Engineer: A proline set in a helix marks the site on our target, a DUF6973 domain-containing protein from Thermodesulfobacteriota.

The target sequence is: MTSYSRLNEEERKYVLMNPVRSFVIKECQDDAERETERRFGYNGHNDETDAFRHCMWSGLISKRISHSEAIKFTTMHEMQDGNDFAEKSMDLHNNKIGAEIGQNVGSERSIADECYKALQQGKLKFY

The starting minibinder is: MNVSPKKLFRFWREIFPDPEELIKLLEERLKKAKEKGDDSLESIYRYALYKAVRRSRGNWSEDD

Co-folded model of the target and the binder:
């Protein structure tokens, strides 16, 4: 039911081959979901909360592991079973912005505020 | 970076709900970790394989 319990074939392979990194990525997702709930009161789909969550998820991966790993794994994730081009394009964009934020902050504590600022400045995409 | 073996196994169990598939993949990964001499990965895969086999055999997997 959760996004990481519905991984595509490439993600499943990555998870087994990279146990430590994949668990860190899972923790990033959990943290992003918690912060989204804290700021918006819920976790939606394709709306502003989803844009914030993707930004924060990829930003945390970028800071905790690396920018290149954030792009690699989040791209792999967005290419799963959903074939709606608009949704994929939206998610890839927000993931890219988040990964750049995570690469550039001095502390991961800043990522949530920078993602929220990006959302309010119209830099993130959602329906 | 410290990762709990229990948390990893729980995570993999959610990703690979078919226990026979998980066992087969972990056996492959354990073999490759041994070949590379990667003691950390070997320990991770050995623990997960042990838990996966026990779970596939019985109703008594409460030693979390």
């Amino acid at each position: 039911m959760t996004s990481y319990s519905r991984l595509n074939e490439e993600e499943r392979k990555y998870v087994l081959m990279n146990p430590v990194r994949s668990f860190v990525i899972k923790e990033c997702q959990d943290d992003a979901e918690r912060e989204t709930e804290r700021r918006f009161g819920y976790n939606g789909h394709n709306d502003e909360t989803d844009a914030f969550r993707h930004c924060m998820w990829s930003g945390l991966i970028s800071k905790r592991i690396s920018h290149s790993e954030a792009i690699k794994f989040t791209t792999m994730h967005e290419m799963q079973d959903g074939n709606d081009f608009a949704e994929k394009s939206m998610d890839l964009h927000n993931n890219k912005i988040g990964a750049e934020i995570g690469q550039n902050v001095g502390s991961e504590r800043s990522i949530a505020d920078e993602c929220y600022k990006a959302l309010q400045q119209g830099k993130l995409k959602f329906y | 970076m410290n990762v709990s073996p229990k948390k990893l196994f729980r995570f993999w169990r959610e990703i690979f709900p078919d226990p026979e598939e998980l066992i087969k993949l972990l056996e492959e990964r354990l073999k490759k970790a041994k070949e590379k001499g990667d003691d950390s990965l070997e320990s991770i895969y050995r623990y997960a394989l042990y838990k996966a086999v026990r779970r596939s055999r019985g109703n008594w997997s409460e030693d979390d």

Analyst: None of these binders has been made or assayed, so structures and outcomes alike are computed. Each trial is compared with the reference, the best design so far.

Engineer: The starting design has no reliable placement on the target. Is E14Q, in the binder's first helix, good or bad for binding?

Analyst: Neither, by prediction. Removing the charge leaves the placement uncertain, and the start remains the reference.

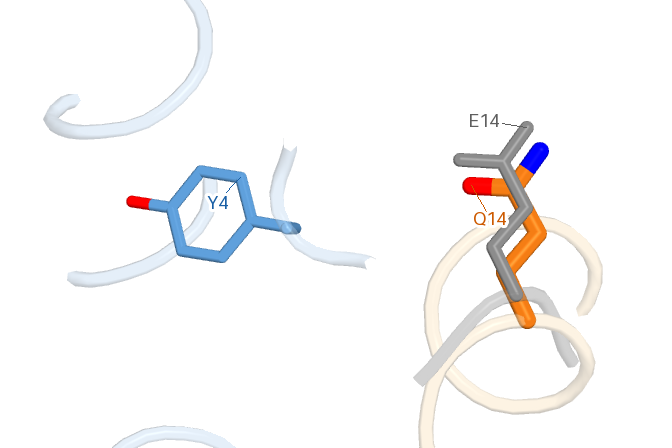
E14Q near target Y4, with the old side chain gray, the new one orange and target residues blue. Dashes in these pictures mark polar contacts in a single prediction; the text counts only contacts that most of the models share.

Engineer: Is binding impaired by W12Y in the first helix plus R29K in the second, neither with known contacts?

Analyst: Yes, it's predicted to be impaired, and both are dropped. The pose stays unresolved, so contacts can't explain why.

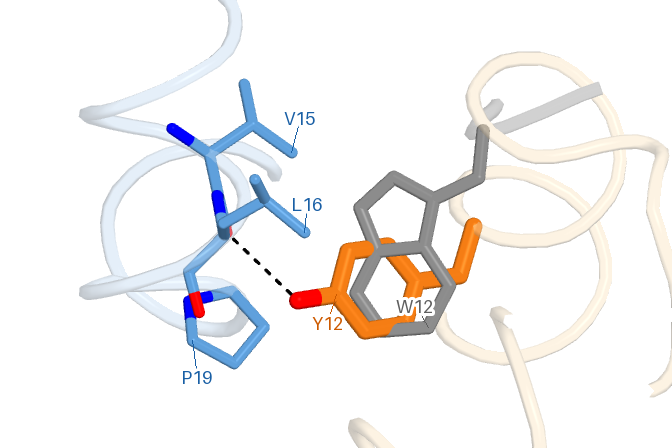
W12Y with target V15, L16 and P19.

Engineer: Still without contacts to go on, should I expect F16K in a loop and E21L in the second helix to boost binding?

Analyst: No, expect a decline. No trustworthy pose emerges, and the two effects can't be separated. Neither change is kept.

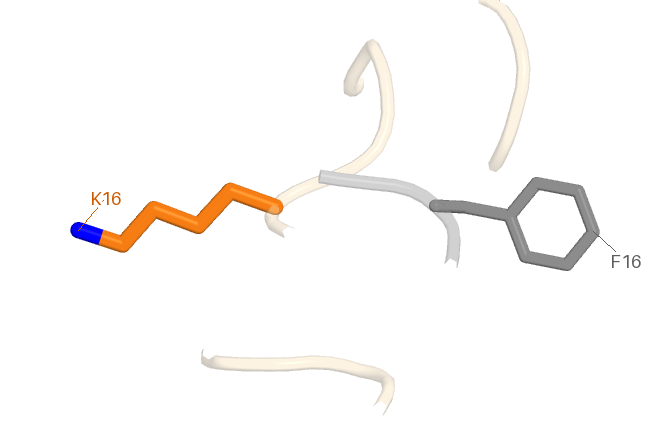
F16K, with the old binder laid onto the new pose and no target residue close enough to draw.

Engineer: Back at the unplaced binder W12, is W12L good or bad for binding?

Analyst: Good, with a large predicted gain, and it becomes the reference. The binder now has a defined pose, with its L12 against target P19. Leucine probably fits beside the proline ring where a bulky aromatic side chain doesn't.

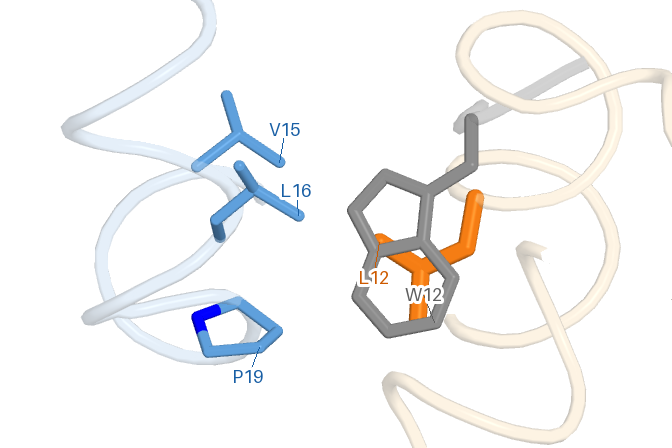
W12L with target V15, L16 and P19.

Engineer: Binder I15, in the first helix, touches target Y4 and V15 and makes a backbone hydrogen bond with target R12. Is binding impaired by I15S?

Analyst: Yes, modelled binding is impaired, so isoleucine stays. Serine only grazes target R12, and seems too small and polar to cover that nonpolar surface.

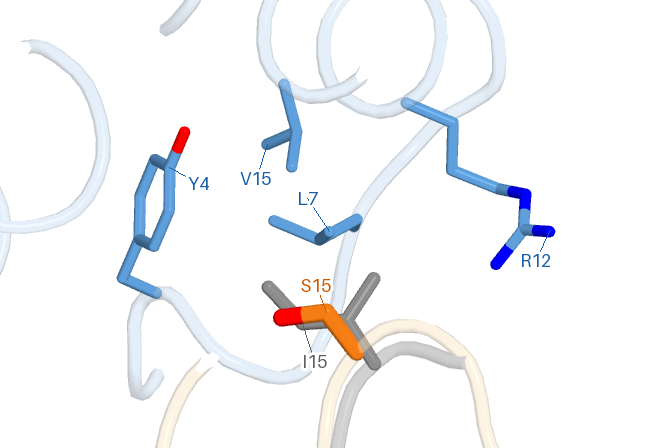
I15S with target Y4, L7, R12 and V15.

Engineer: On the same helix, binder F11 lies against target S22, F23 and K26. Should I expect F11I to boost binding?

Analyst: No, expect a steep decline, and the change is discarded. The binder loses its defined placement. A branched side chain likely can't replace a broad ring against target F23 and the hydrocarbon stem of K26.

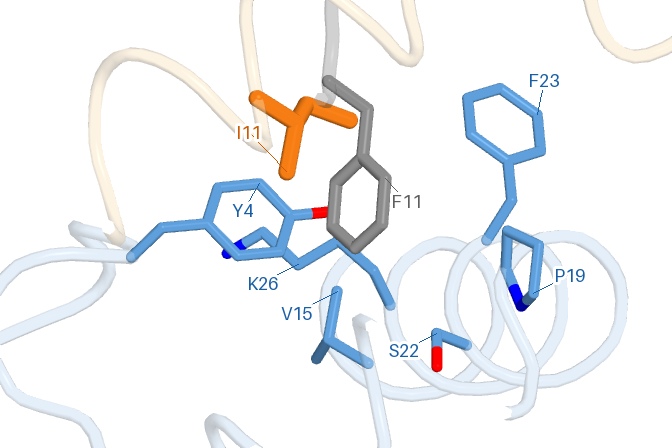
F11I with target residues including S22, F23 and K26.

Engineer: Binder L12 meets target P19, while binder F16, in the loop, meets target R12, V15 and L16. Good or bad for binding: L12N with F16M?

Analyst: Bad, by a large predicted margin, so the reference stands. No dependable pose remains. A polar amide facing the proline is a plausible cause, but the methionine could contribute too.

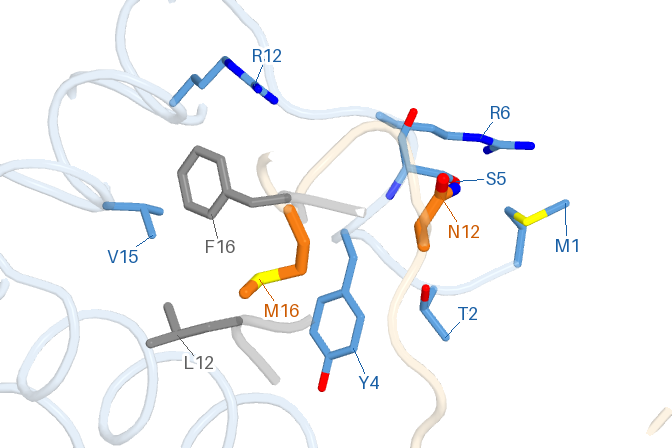
L12N and F16M, laid onto the earlier design's pose, with target residues including Y4, R12 and V15.

Engineer: Binder L25, in the second helix, rests on target L16. Is binding impaired by L25A?

Analyst: No, it's predicted to be preserved, though without a gain the reference keeps leucine. Alanine scarcely reaches target L16, while binder L8 picks up target P19. Either the lost contact is minor or the new one may offset it.

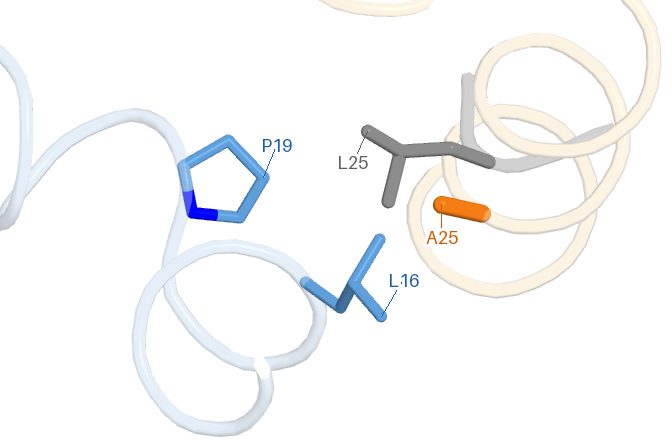
L25A with target L16 and P19.

Engineer: Binder F16 still lies against target R12, V15 and L16. Should I expect F16I to boost binding?

Analyst: No, expect about the same, so phenylalanine stays. Isoleucine holds on to target L16 alone, suggesting that this nonpolar contact matters more here than having a ring.

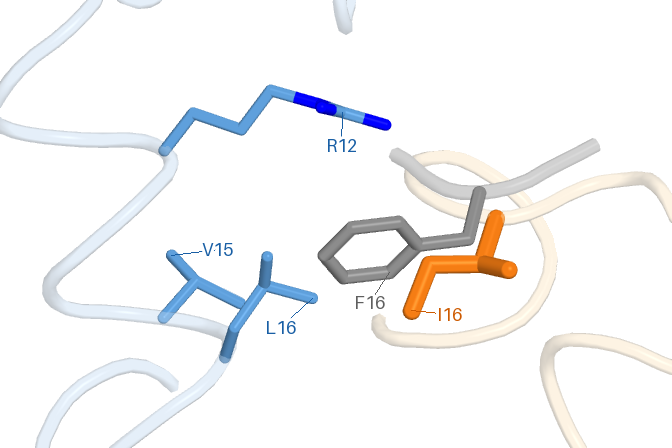
F16I with target R12, V15 and L16.

Engineer: Binder F11 touches target S22, F23 and K26, and binder E20, in the second helix, has no lasting contact. Good or bad for binding: F11W with E20D?

Analyst: Good, the predictions say, and both enter the reference. Binder W11 keeps those partners and adds target V15, while binder D20 makes no regular contact. Binder L25 gains target P19, and binder E21 loses its salt bridge to target R12. The larger ring plausibly helps by covering more surface, though this trial doesn't isolate it.

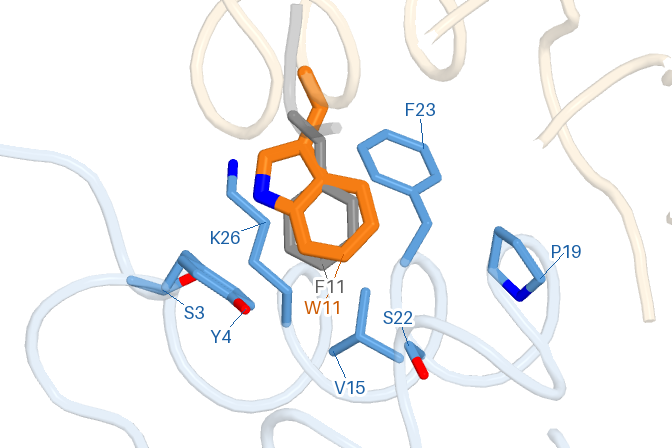
F11W with target residues including V15, S22, F23 and K26.

Engineer: In the third helix, binder Y45 covers target P19 and V20. Is binding impaired by Y45M?

Analyst: Yes, computed binding is impaired, and tyrosine is retained. Methionine only brushes those residues. A flexible chain probably covers them less well than a rigid ring.

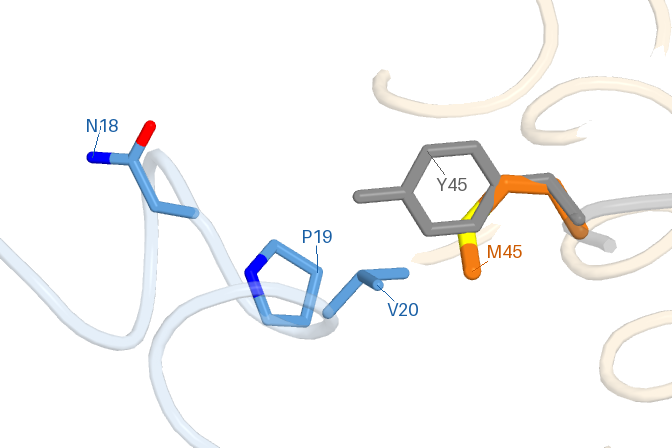
Y45M with target N18, P19 and V20.

Engineer: Binder V3, in the opening loop, touches target V20 and F23. Should I expect V3H to boost binding?

Analyst: No, expect a large decline, so valine stays. Histidine meets target F23, V24 and E27 and hydrogen-bonds to E27, but it leaves target V20, and binder I15 loses target Y4. The new polar bond apparently can't repay the disturbed packing.

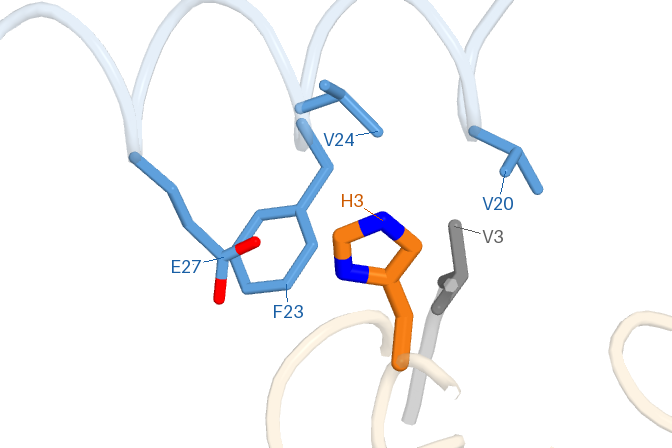
V3H with target V20, F23, V24 and E27.

Engineer: Binder K7, in the first helix, lies along target F23. Is K7E good or bad for binding?

Analyst: Bad, as modelled, and it isn't kept. Glutamate still touches target F23, so the contacts don't explain the loss. Repulsion from nearby target E27 is one possibility.

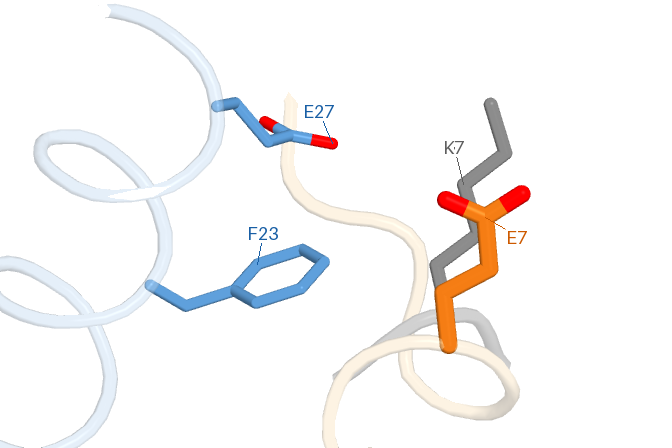
K7E with target F23 and E27.

Engineer: Binder W11 spans target V15, S22, F23 and K26, and in this reference binder F16 touches target L16. Is binding impaired by W11F with F16L?

Analyst: Yes, it's expected to be impaired, and the reference holds. Leucine still reaches target L16, but binder F11 gives up target V15, and binder V3 loses target V20. That fits a preference for the larger ring at position 11, although F16L may share responsibility.

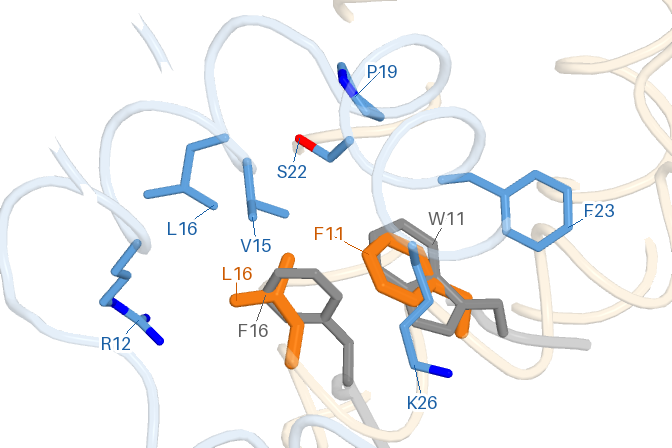
W11F and F16L with target residues including V15, L16, S22, F23 and K26.

Engineer: Binder I15 now leans on target Y4. Should I expect I15G to boost binding?

Analyst: No, expect a sharp decline, so isoleucine remains. The pose becomes uncertain. Glycine removes the side chain and may loosen the helix. Together with the serine result, that suggests this position needs nonpolar bulk.

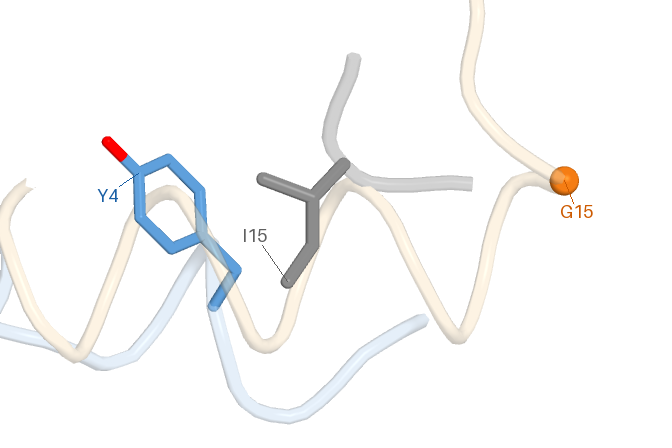
I15G, laid onto the earlier design's pose, with target Y4.

Engineer: Binder L8, in the first helix, sits against target V20 and F23. Good or bad for binding: L8E?

Analyst: Bad, with a large predicted loss, and it's set aside. The binder can no longer be placed reliably. Burying a charge against those nonpolar residues is probably costly.

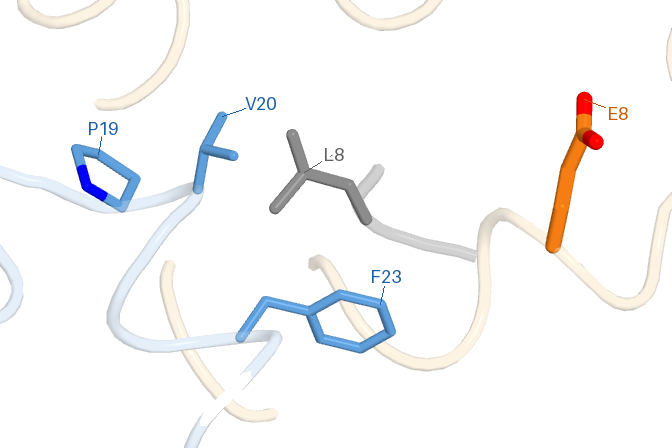
L8E, laid onto the earlier design's pose, with target P19, V20 and F23.

Engineer: With that same leucine against target V20 and F23, is binding impaired by L8A?

Analyst: Not at all; it's predicted to be enhanced, and this becomes the reference. Alanine makes no persistent contact, but binder W11 gains a hydrogen bond to target S22, and binder L12 adds target V15 and L16. In exchange, binder I15 leaves target Y4, binder L25 leaves target P19, and binder R29 loses its hydrogen bond to the backbone of target M17. A small, uncharged, helix-friendly residue may let its neighbours seat better.

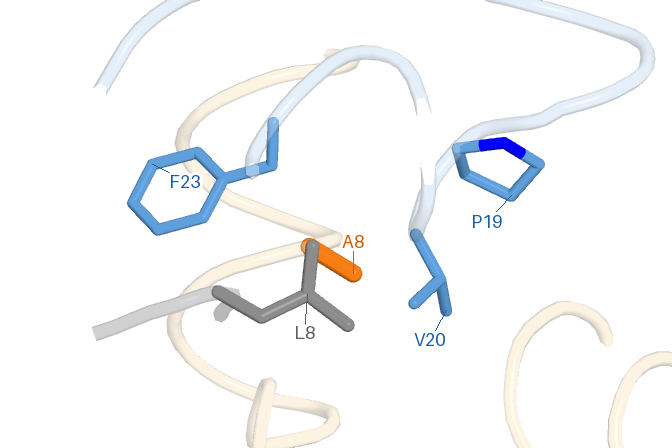
L8A with target P19, V20 and F23.

Engineer: Binder K7 still rests along target F23. Should I expect K7R to boost binding?

Analyst: No, expect a large decline, so lysine stays. No reliable pose remains to explain it. Since glutamate and arginine both fare worse, charge alone can't account for the preference.

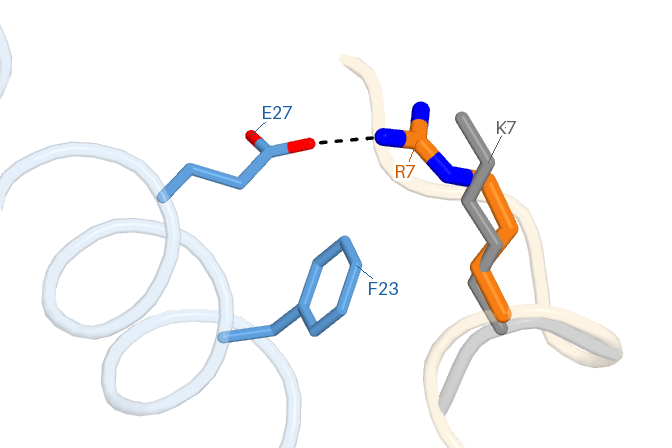
K7R with target F23 and E27.

Engineer: Which design comes out best overall?

Analyst: The one carrying L8A, F11W, W12L and E20D. It is predicted to bind far better than the start, with a confidently modelled interface.

Its sequence is: MNVSPKKAFRWLREIFPDPDELIKLLEERLKKAKEKGDDSLESIYRYALYKAVRRSRGNWSEDD

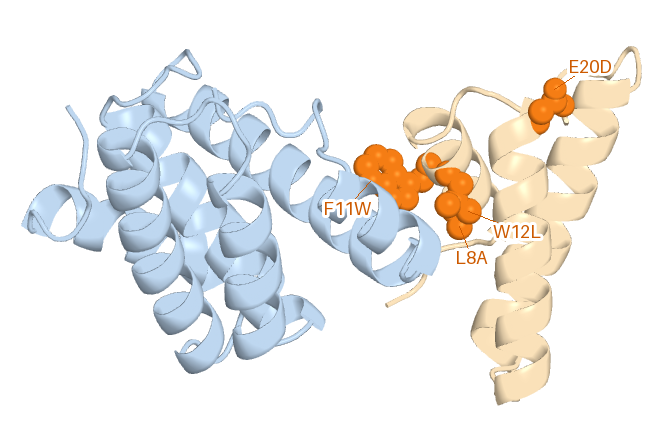
The final complex, with the target pale blue, the binder pale orange and side chains that differ from the start as orange spheres.

Engineer: What does this target want from a binder?

Analyst: The predictions favor well-fitted nonpolar cover over target V15, L16, P19, V20 and F23, much of it from the binder's first helix. They favor leucine at binder position 12 against target P19, a broad aromatic at 11 across target S22, F23 and K26, and isoleucine at 15 beside target R12 and V15. Alanine is preferred at 8 and lysine at 7.

Around that core, they favor binder V3 against target V20 and F23, and binder Y45, which in the best design covers target P19 and hydrogen-bonds to the backbone of target L16. Binder positions 16 and 25 appear more tolerant, accepting isoleucine and alanine respectively.

They argue against tryptophan at binder position 12, losing the ring at 11 or 45, shrinking 15, glutamate at 8, histidine at 3, and glutamate or arginine at 7.